The target was a CSD domain-containing protein from Legionellales.

Target sequence: MSIKSIIQRLKDLFCKTSRMSGIIKFFDRKKRFGFIVSGNNEYFFHAAATDPRDFKALQDGQAVTFTITKGKKGPQADKIEIVR

Starting antibody Fv, numbered sequentially along each chain: VH: EVQLVESGGGLVQPGGSLRLSCAASGFIFRYHGMNWVRQAPGKGLEWVGEIGPVTPIQTTHYAESVKGRFTISRDDSKNSLYLQMNSLKTEDTAVYYCAREDLHFNDTGEPSSDLDPWGQGTTVTVSS VL: DIVMTQTPLSLSVTPGQPASISCKSSQSLLDSDGYNYLNWVLQKPGQSPQRLIYEASKRASGVPDRFSGSGSGTDFTLKISRVEAEDVGVYYCMQNLEPITFGQGTKLEIK

Backbone model:
Amino acid sequence: MSIKSIIQRLKDLFCKTSRMSGIIKFFDRKKRFGFIVSGNNEYFFHAAATDPRDFKALQDGQAVTFTITKGKKGPQADKIEIVR
Amino acid sequence: EVQLVESGGGLVQPGGSLRLSCAASGFIFRYHGMNWVRQAPGKGLEWVGEIGPVTPIQTTHYAESVKGRFTISRDDSKNSLYLQMNSLKTEDTAVYYCAREDLHFNDTGEPSSDLDPWGQGTTVTVSS
Amino acid sequence: DIVMTQTPLSLSVTPGQPASISCKSSQSLLDSDGYNYLNWVLQKPGQSPQRLIYEASKRASGVPDRFSGSGSGTDFTLKISRVEAEDVGVYYCMQNLEPITFGQGTKLEIK
């Protein structure tokens, strides 16, 4: 990975208060976690970052909007909303 | 059924190289961190290193004893984990296990982890 | 590196009697998220390791309730209330707060 590529990834991680769009690529219903694809990246999320009333809509292929926050294992999706 | 199967062990002279493989099945491999752990004959368990799952930045970490000599990689399209071992020493003689990072979550979504499952192991012998 | 110290290193127990294994870490394993990053792993004779306890006190699926983990911070204990023949093997404590390290192992044998 080039130094320029690393710097760009760090910039992307630090500027994550704006809402992004993505598609749920994977969701484990038992453990209530998954991944959202946005651009060339995948972001971890847990269902705790969604409205509980939206739980049934959390599935592969669901369009969402979200923000990025710092999690224990790196950047993750937060404030996740279903796109209707 | 979740399974991990290591292969590629064998007899190698000091200074040689060897590549281990770990074939995964029964789960979506790309979303799990993976680890290598080794056990020298008659000794305890020693962590070798880890490689993270699909993330914006994929990470690897290594035990100091192998840093610079061992490289962990993965091919998510083949559900496979690899350990490239270079500049092998007699103290690298061990059974090598791969193990999957398994995540647990509290009510607020904060993660913890353990290792499950473990593979059956593959034996590496570094000897003149 | 976080150093994990187990005592005893070897334990011989009459069937049906309790067993207790201590694990101490060189620094606290209790993080601000409320988790203790302490696991117990069992390696039965001739087998690969298997998980036993995670988060200091939670039994993995399929683990009998005679196994219990306790402790917090730097001092942890694994107890077997009534040892059975199938419990023989080597027990390791393992931390994953930082890059993983293991205790030396405690070999459990039947008298």

All structures and binding outcomes described here were predicted by computation rather than measured.

## Mutant 1

The bottom line on heavy-chain p.Leu103Thr was poorer predicted binding. In CDR-H3, Leu103 had rested against target Lys73 and made a backbone hydrogen bond to target Lys31. The mutant could not be placed reliably, perhaps because the short, beta-branched threonine disturbed the loop backbone.

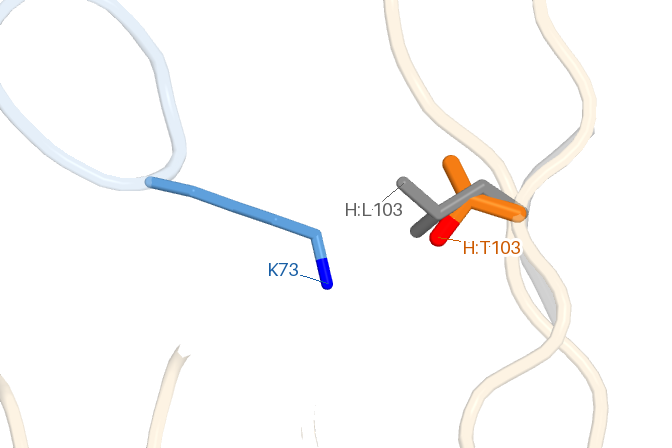
Heavy-chain p.Leu103Thr, with the old side chain gray, the new one orange and target Lys73 blue. Dashes in these pictures mark polar contacts in a single prediction; the text goes by what most predictions agree on, which may be fewer bonds.

## Mutant 2

With heavy-chain p.Tyr31Lys and p.Phe105Asn, the modelled interface was far worse than the working design's. Tyr31 in CDR-H1 had lain against target Phe26 and Phe35 and hydrogen-bonded to Glu42, while Phe105 in CDR-H3 had nestled among target Lys31, Phe33, Phe44 and His46. No dependable pose emerged. Polar replacements probably suited these aromatic surfaces badly, though their effects were not separated.

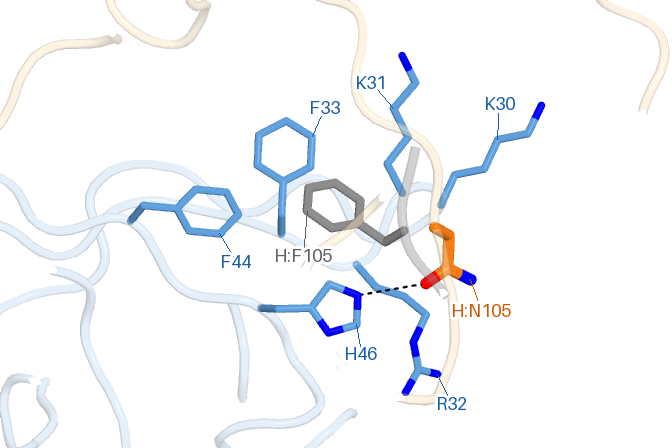
Heavy-chain p.Phe105Asn among target Lys31, Phe33, Phe44 and His46.

## Mutant 3

In silico, heavy-chain p.Arg30Tyr with p.Ser113Asp lowered affinity sharply. Arg30 in CDR-H1 had formed a salt bridge with target Glu42, despite the like charge of target Lys25 nearby. Ser113 in CDR-H3 had only grazed target Lys73. Losing the bridge was a plausible cost, but the pose was uncertain and either mutation could have contributed.

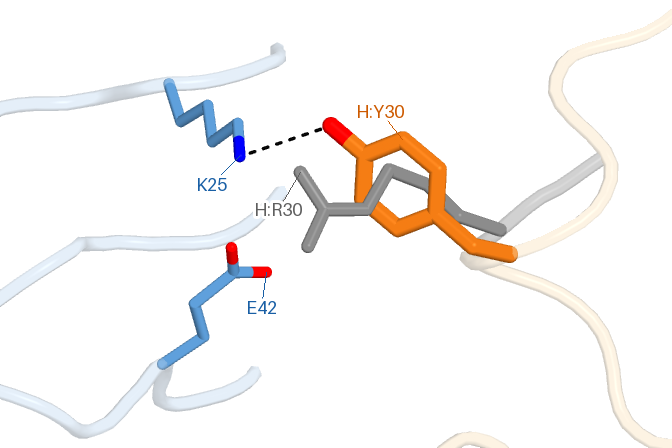
Heavy-chain p.Arg30Tyr beside target Lys25 and Glu42.

## Mutant 4

For heavy-chain p.Tyr31Phe with p.Asp102Ala, predicted affinity fell far below the working design's. Phenylalanine kept a ring for target Phe26 and Phe35 but offered no hydroxyl to Glu42. Alanine removed the CDR-H3 salt bridge to target Lys31. The complex was not confidently modelled, suggesting that one or both polar contacts mattered.

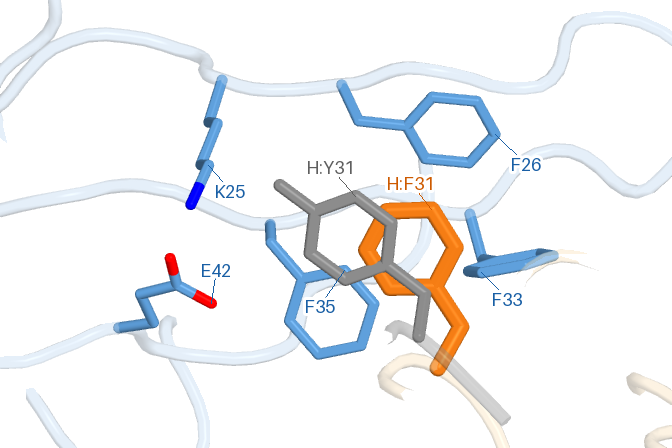
Heavy-chain p.Tyr31Phe with target Phe26, Phe33, Phe35 and Glu42.

## Mutant 5

I'd call heavy-chain p.Tyr31His a loser for predicted binding. No reliable pose was found. Histidine, smaller and more polar than tyrosine, may have been unable to cover target Phe26 and Phe35 while also reaching Glu42.

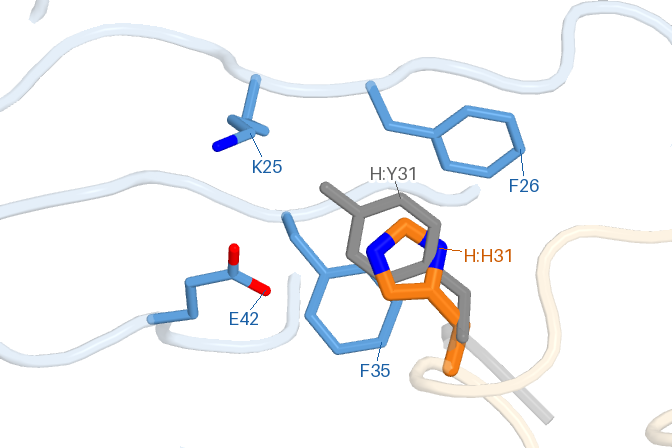
Heavy-chain p.Tyr31His with target Phe26, Phe35 and Glu42.

## Mutant 6

Next came heavy-chain p.Pro56Gly with p.Ser113Asn, which hurt predicted binding. Pro56 in CDR-H2 had sat against target Asn41 and Tyr43, whereas Ser113 scarcely reached target Lys73. Glycine plausibly gave up both packing surface and loop rigidity, but the pose was unresolved and the asparagine's share unknown.

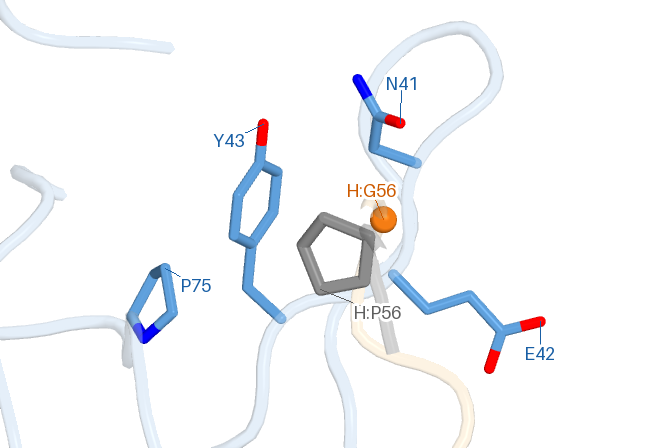
Heavy-chain p.Pro56Gly near target Asn41, Glu42, Tyr43 and Pro75.

## Mutant 7

The verdict on heavy-chain p.Tyr31Phe with p.Asp107Thr was poorer computed binding. The hydroxyl facing target Glu42 was again missing, and Asp107 in CDR-H3 had merely brushed target Ala48. This fitted a role for the hydroxyl, although no trustworthy pose emerged and phenylalanine was never tested alone.

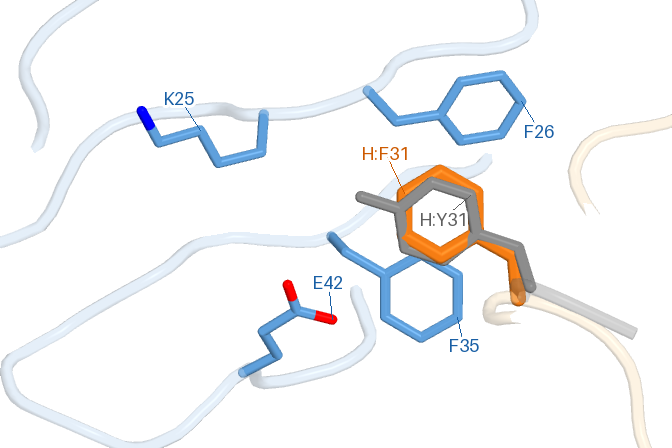
Heavy-chain p.Tyr31Phe beside target Lys25, Phe26, Phe35 and Glu42.

## Mutant 8

With heavy-chain p.Pro56Leu, the predicted interface was worse than the working design's. The mutant's placement was uncertain. Since a larger hydrophobic side chain did not substitute, the fit against target Asn41 and Tyr43 probably depended on proline's compact ring or constrained backbone.

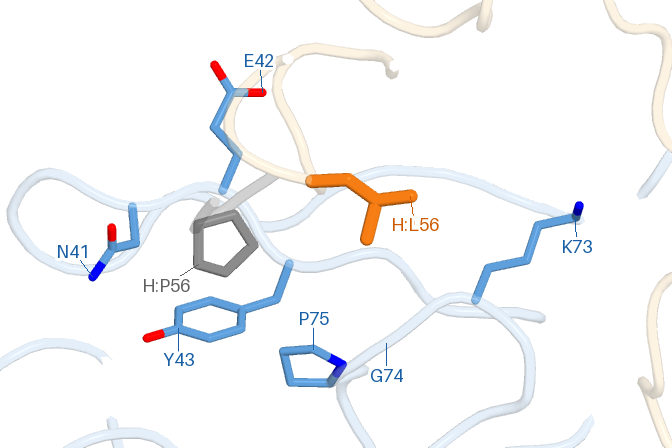
Heavy-chain p.Pro56Leu laid onto the working design's pose, near target Asn41, Tyr43 and Pro75.

## Mutant 9

In silico, heavy-chain p.Leu103Tyr left affinity about the same. Tyrosine kept the backbone hydrogen bond to target Lys31 but lost the packing against target Lys73. That packing therefore looked dispensable, and threonine's earlier cost more likely reflected backbone geometry. The working design retained leucine.

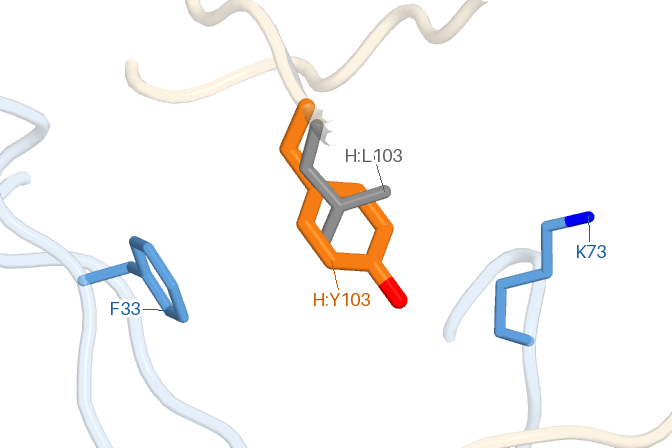
Heavy-chain p.Leu103Tyr with target Phe33 and Lys73.

## Mutant 10

For heavy-chain p.Val54Ile with p.Glu110Asp, predicted affinity rose, and both mutations entered the working design. In CDR-H2, Val54 had leaned on target Glu42; isoleucine kept that contact and also reached target Phe35. Position 110 in CDR-H3 had no steady target contact before or after. The extra carbon plausibly improved hydrophobic packing, though neither mutation was isolated.

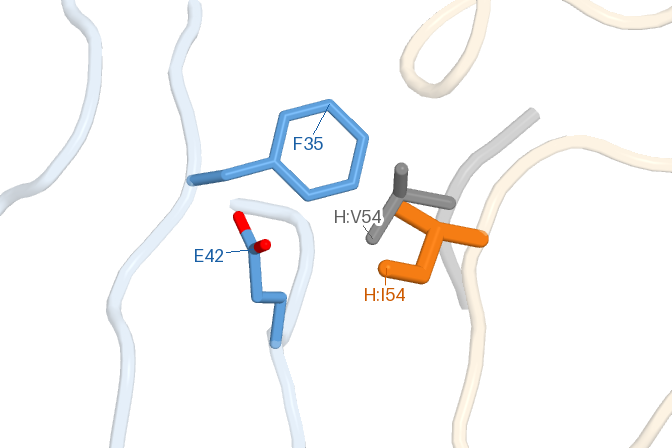
Heavy-chain p.Val54Ile beside target Phe35 and Glu42.

## Mutant 11

I'd call heavy-chain p.Tyr31Arg with light-chain p.Asp31Trp a major loss for predicted binding. Arginine replaced the ring lying against target Phe26, Phe35 and Glu42 with a flexible, charged side chain. Tryptophan removed the CDR-L1 salt bridge to target Lys72. Either change might explain why no convincing pose remained.

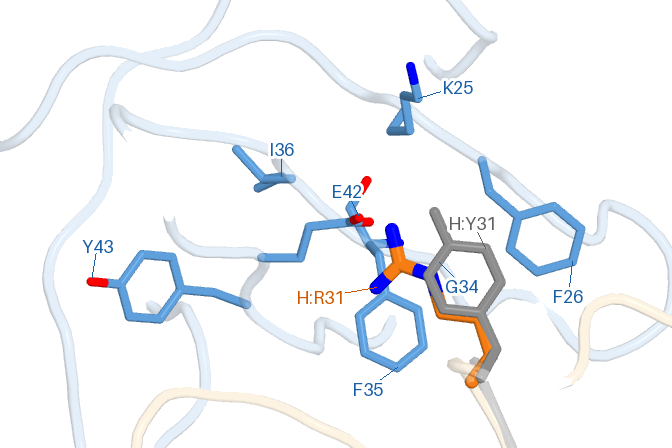
Heavy-chain p.Tyr31Arg laid onto the working design's pose, near target Phe26, Phe35 and Glu42.

## Mutant 12

Next came heavy-chain p.His104Gly with p.Asp107Ser, which hurt modelled binding. Both CDR-H3 positions stayed marginal, 104 skimming target Lys31 and 107 skimming target Arg32 but no longer Ala48. The pose, however, shifted. Heavy-chain Phe105 left target Phe33 and Phe44, heavy-chain Leu103 traded its hydrogen bond for packing against target Phe44, and heavy-chain Arg100 approached the like-charged target Lys31. Peripheral residues may thus have held the loop in shape.

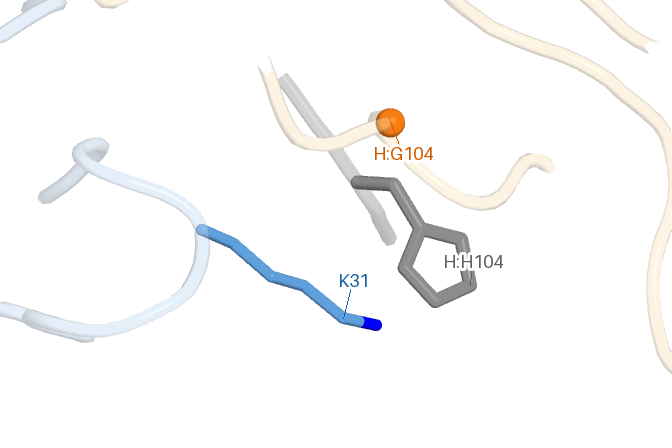
Heavy-chain p.His104Gly beside target Lys31.

## Mutant 13

The bottom line on heavy-chain p.Asn106Asp with p.Thr108Asp was weaker predicted binding. Before and after, these CDR-H3 positions made only glancing contact with target His46 and Ala48, respectively. The contacts did not explain the decline.

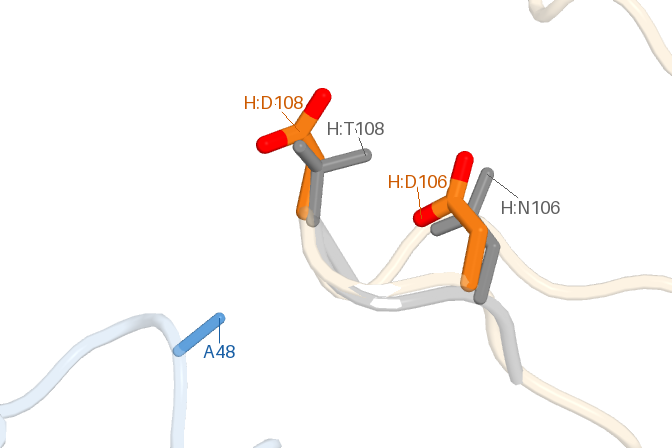
Heavy-chain p.Asn106Asp and p.Thr108Asp near target Ala48.

## Mutant 14

With heavy-chain p.Pro111Tyr, the modelled interface was better than the working design's, and the mutation was carried forward. Proline in CDR-H3 had rested against target Lys72. Tyrosine contacted both Lys72 and Lys73 and added a backbone hydrogen bond to Lys72. Aromatic rings pack well along lysine's hydrocarbon stem, and these gains apparently outweighed losing the salt bridge between light-chain Asp31 and target Lys72.

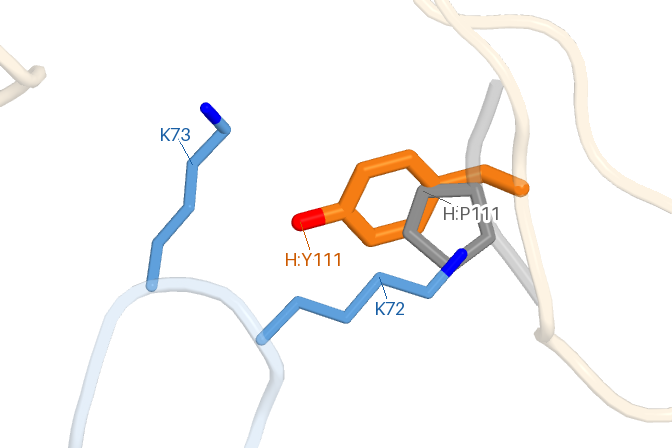
Heavy-chain p.Pro111Tyr with target Lys72 and Lys73.

## Mutant 15

In silico, heavy-chain p.Tyr31Arg with light-chain p.Tyr37Ser lowered affinity greatly. Target Phe26 and Phe35 again lost their aromatic partner, and serine was probably too short to keep the CDR-L1 hydrogen bond to target Lys72. No firm pose emerged, and the two costs could not be separated.

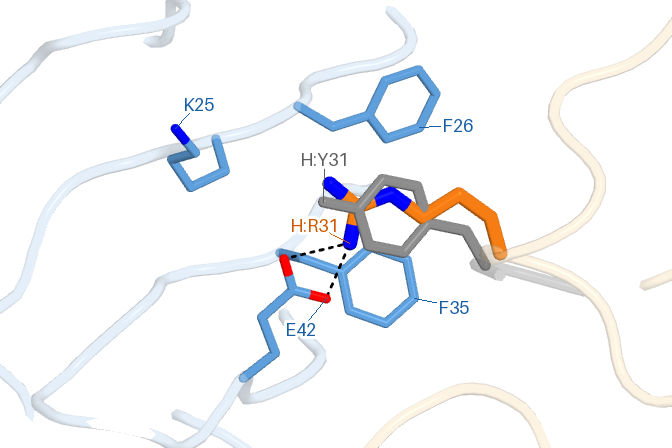
Heavy-chain p.Tyr31Arg with target Lys25, Phe26, Phe35 and Glu42.

## Mutant 16

For heavy-chain p.Glu101Arg with p.Tyr111Phe, computed affinity fell steeply. Glu101 in CDR-H3 had formed a salt bridge with target Lys73, which arginine would be expected to repel. Phenylalanine could in principle have kept tyrosine's packing and backbone bond with target Lys72. Charge reversal was thus a plausible cause, but it was not isolated and the pose was unreliable.

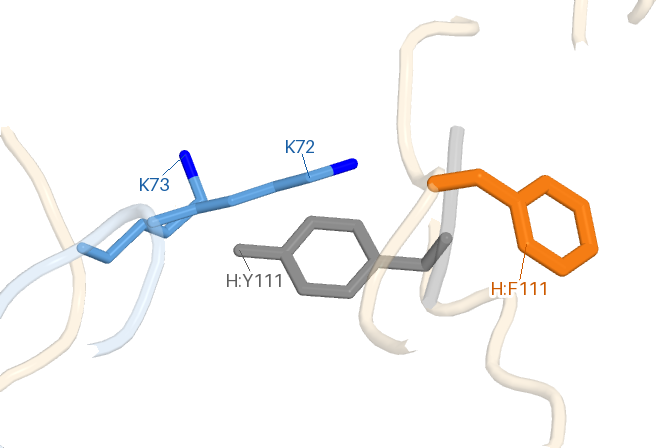
Heavy-chain p.Tyr111Phe laid onto the working design's pose, beside target Lys72 and Lys73.

## Mutant 17

I'd call heavy-chain p.Phe29Leu with p.Ile57Thr a big winner for predicted binding, and both joined the working design. Position 29 in CDR-H1 made no steady target contact in either form. In CDR-H2, threonine lightly touched target Lys73, Gly74 and Pro75, where isoleucine had made no lasting contact. Elsewhere, heavy-chain Asp110 gained a salt bridge to target Lys72, while heavy-chain Tyr31 stopped packing against target Glu42 but kept its hydrogen bond. The mutated residues' own contacts hardly explained so large a gain, suggesting that the loops had subtly resettled.

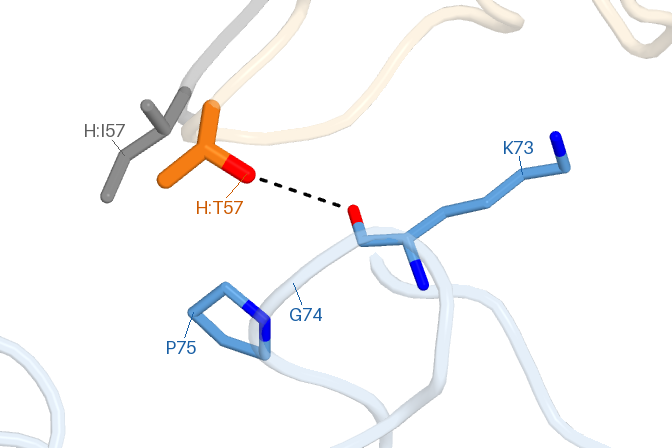
Heavy-chain p.Ile57Thr near target Lys73, Gly74 and Pro75.

## Mutant 18

Next came heavy-chain p.Phe105Leu with p.Tyr111Ser, which badly hurt predicted binding. Leucine contacted target Arg32 and His46, abandoning Lys31, Phe33 and Phe44. Serine lost the packing and hydrogen bond with target Lys72 and only grazed His46. Heavy-chain Asp110 lost its salt bridge too. New packing by heavy-chain Tyr31, Pro53 and Leu103, against target Glu42, Phe35 and Phe44 respectively, apparently could not replace the two rings.

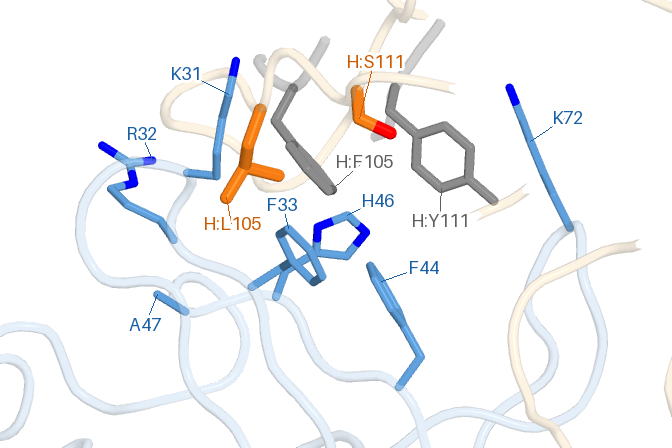
Heavy-chain p.Phe105Leu and p.Tyr111Ser with target Arg32, Phe33, Phe44, His46 and Lys72.

## What the predictions favored

Mutant 17 was the best design overall, predicted to bind far better than the start, with a confidently modelled interface. It carried heavy-chain p.Phe29Leu, p.Val54Ile, p.Ile57Thr, p.Glu110Asp and p.Pro111Tyr.

Final design: VH: EVQLVESGGGLVQPGGSLRLSCAASGFILRYHGMNWVRQAPGKGLEWVGEIGPITPTQTTHYAESVKGRFTISRDDSKNSLYLQMNSLKTEDTAVYYCAREDLHFNDTGDYSSDLDPWGQGTTVTVSS VL: DIVMTQTPLSLSVTPGQPASISCKSSQSLLDSDGYNYLNWVLQKPGQSPQRLIYEASKRASGVPDRFSGSGSGTDFTLKISRVEAEDVGVYYCMQNLEPITFGQGTKLEIK

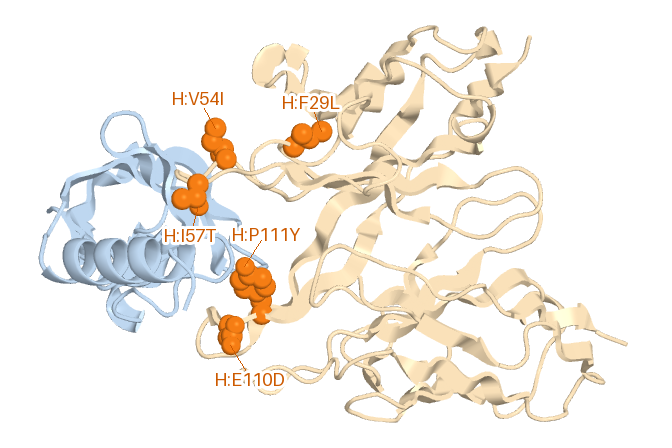
The whole final complex, with the target pale blue, the binder pale orange and side chains that differ from the start as orange spheres.

The predictions favored aromatic side chains on the target's aromatic strands: heavy-chain Tyr31 against Phe26 and Phe35, with its hydrogen bond to Glu42, and heavy-chain Phe105 against Phe33, Phe44 and His46. Nonpolar heavy-chain Ile28, Ile54 and Pro56 completed that packing.

They also favored acidic partners for the target's loop lysines: heavy-chain Asp102 for Lys31, heavy-chain Glu101 for Lys73, and heavy-chain Asp110 with light-chain Asp33 for Lys72. Heavy-chain Tyr111 and light-chain Tyr37 further held target Lys72, and heavy-chain Arg30 paired with target Glu42. Heavy-chain position 103 accepted leucine or tyrosine, both preserving the backbone bond to target Lys31.

Although much of the evidence came from paired mutations, the predictions argued against shrinking or charging the aromatic anchors, removing or reversing the heavy-chain charge pairs, replacing heavy-chain Pro56, introducing glycine into the binding loops, and adding acids where no positive partner was in contact.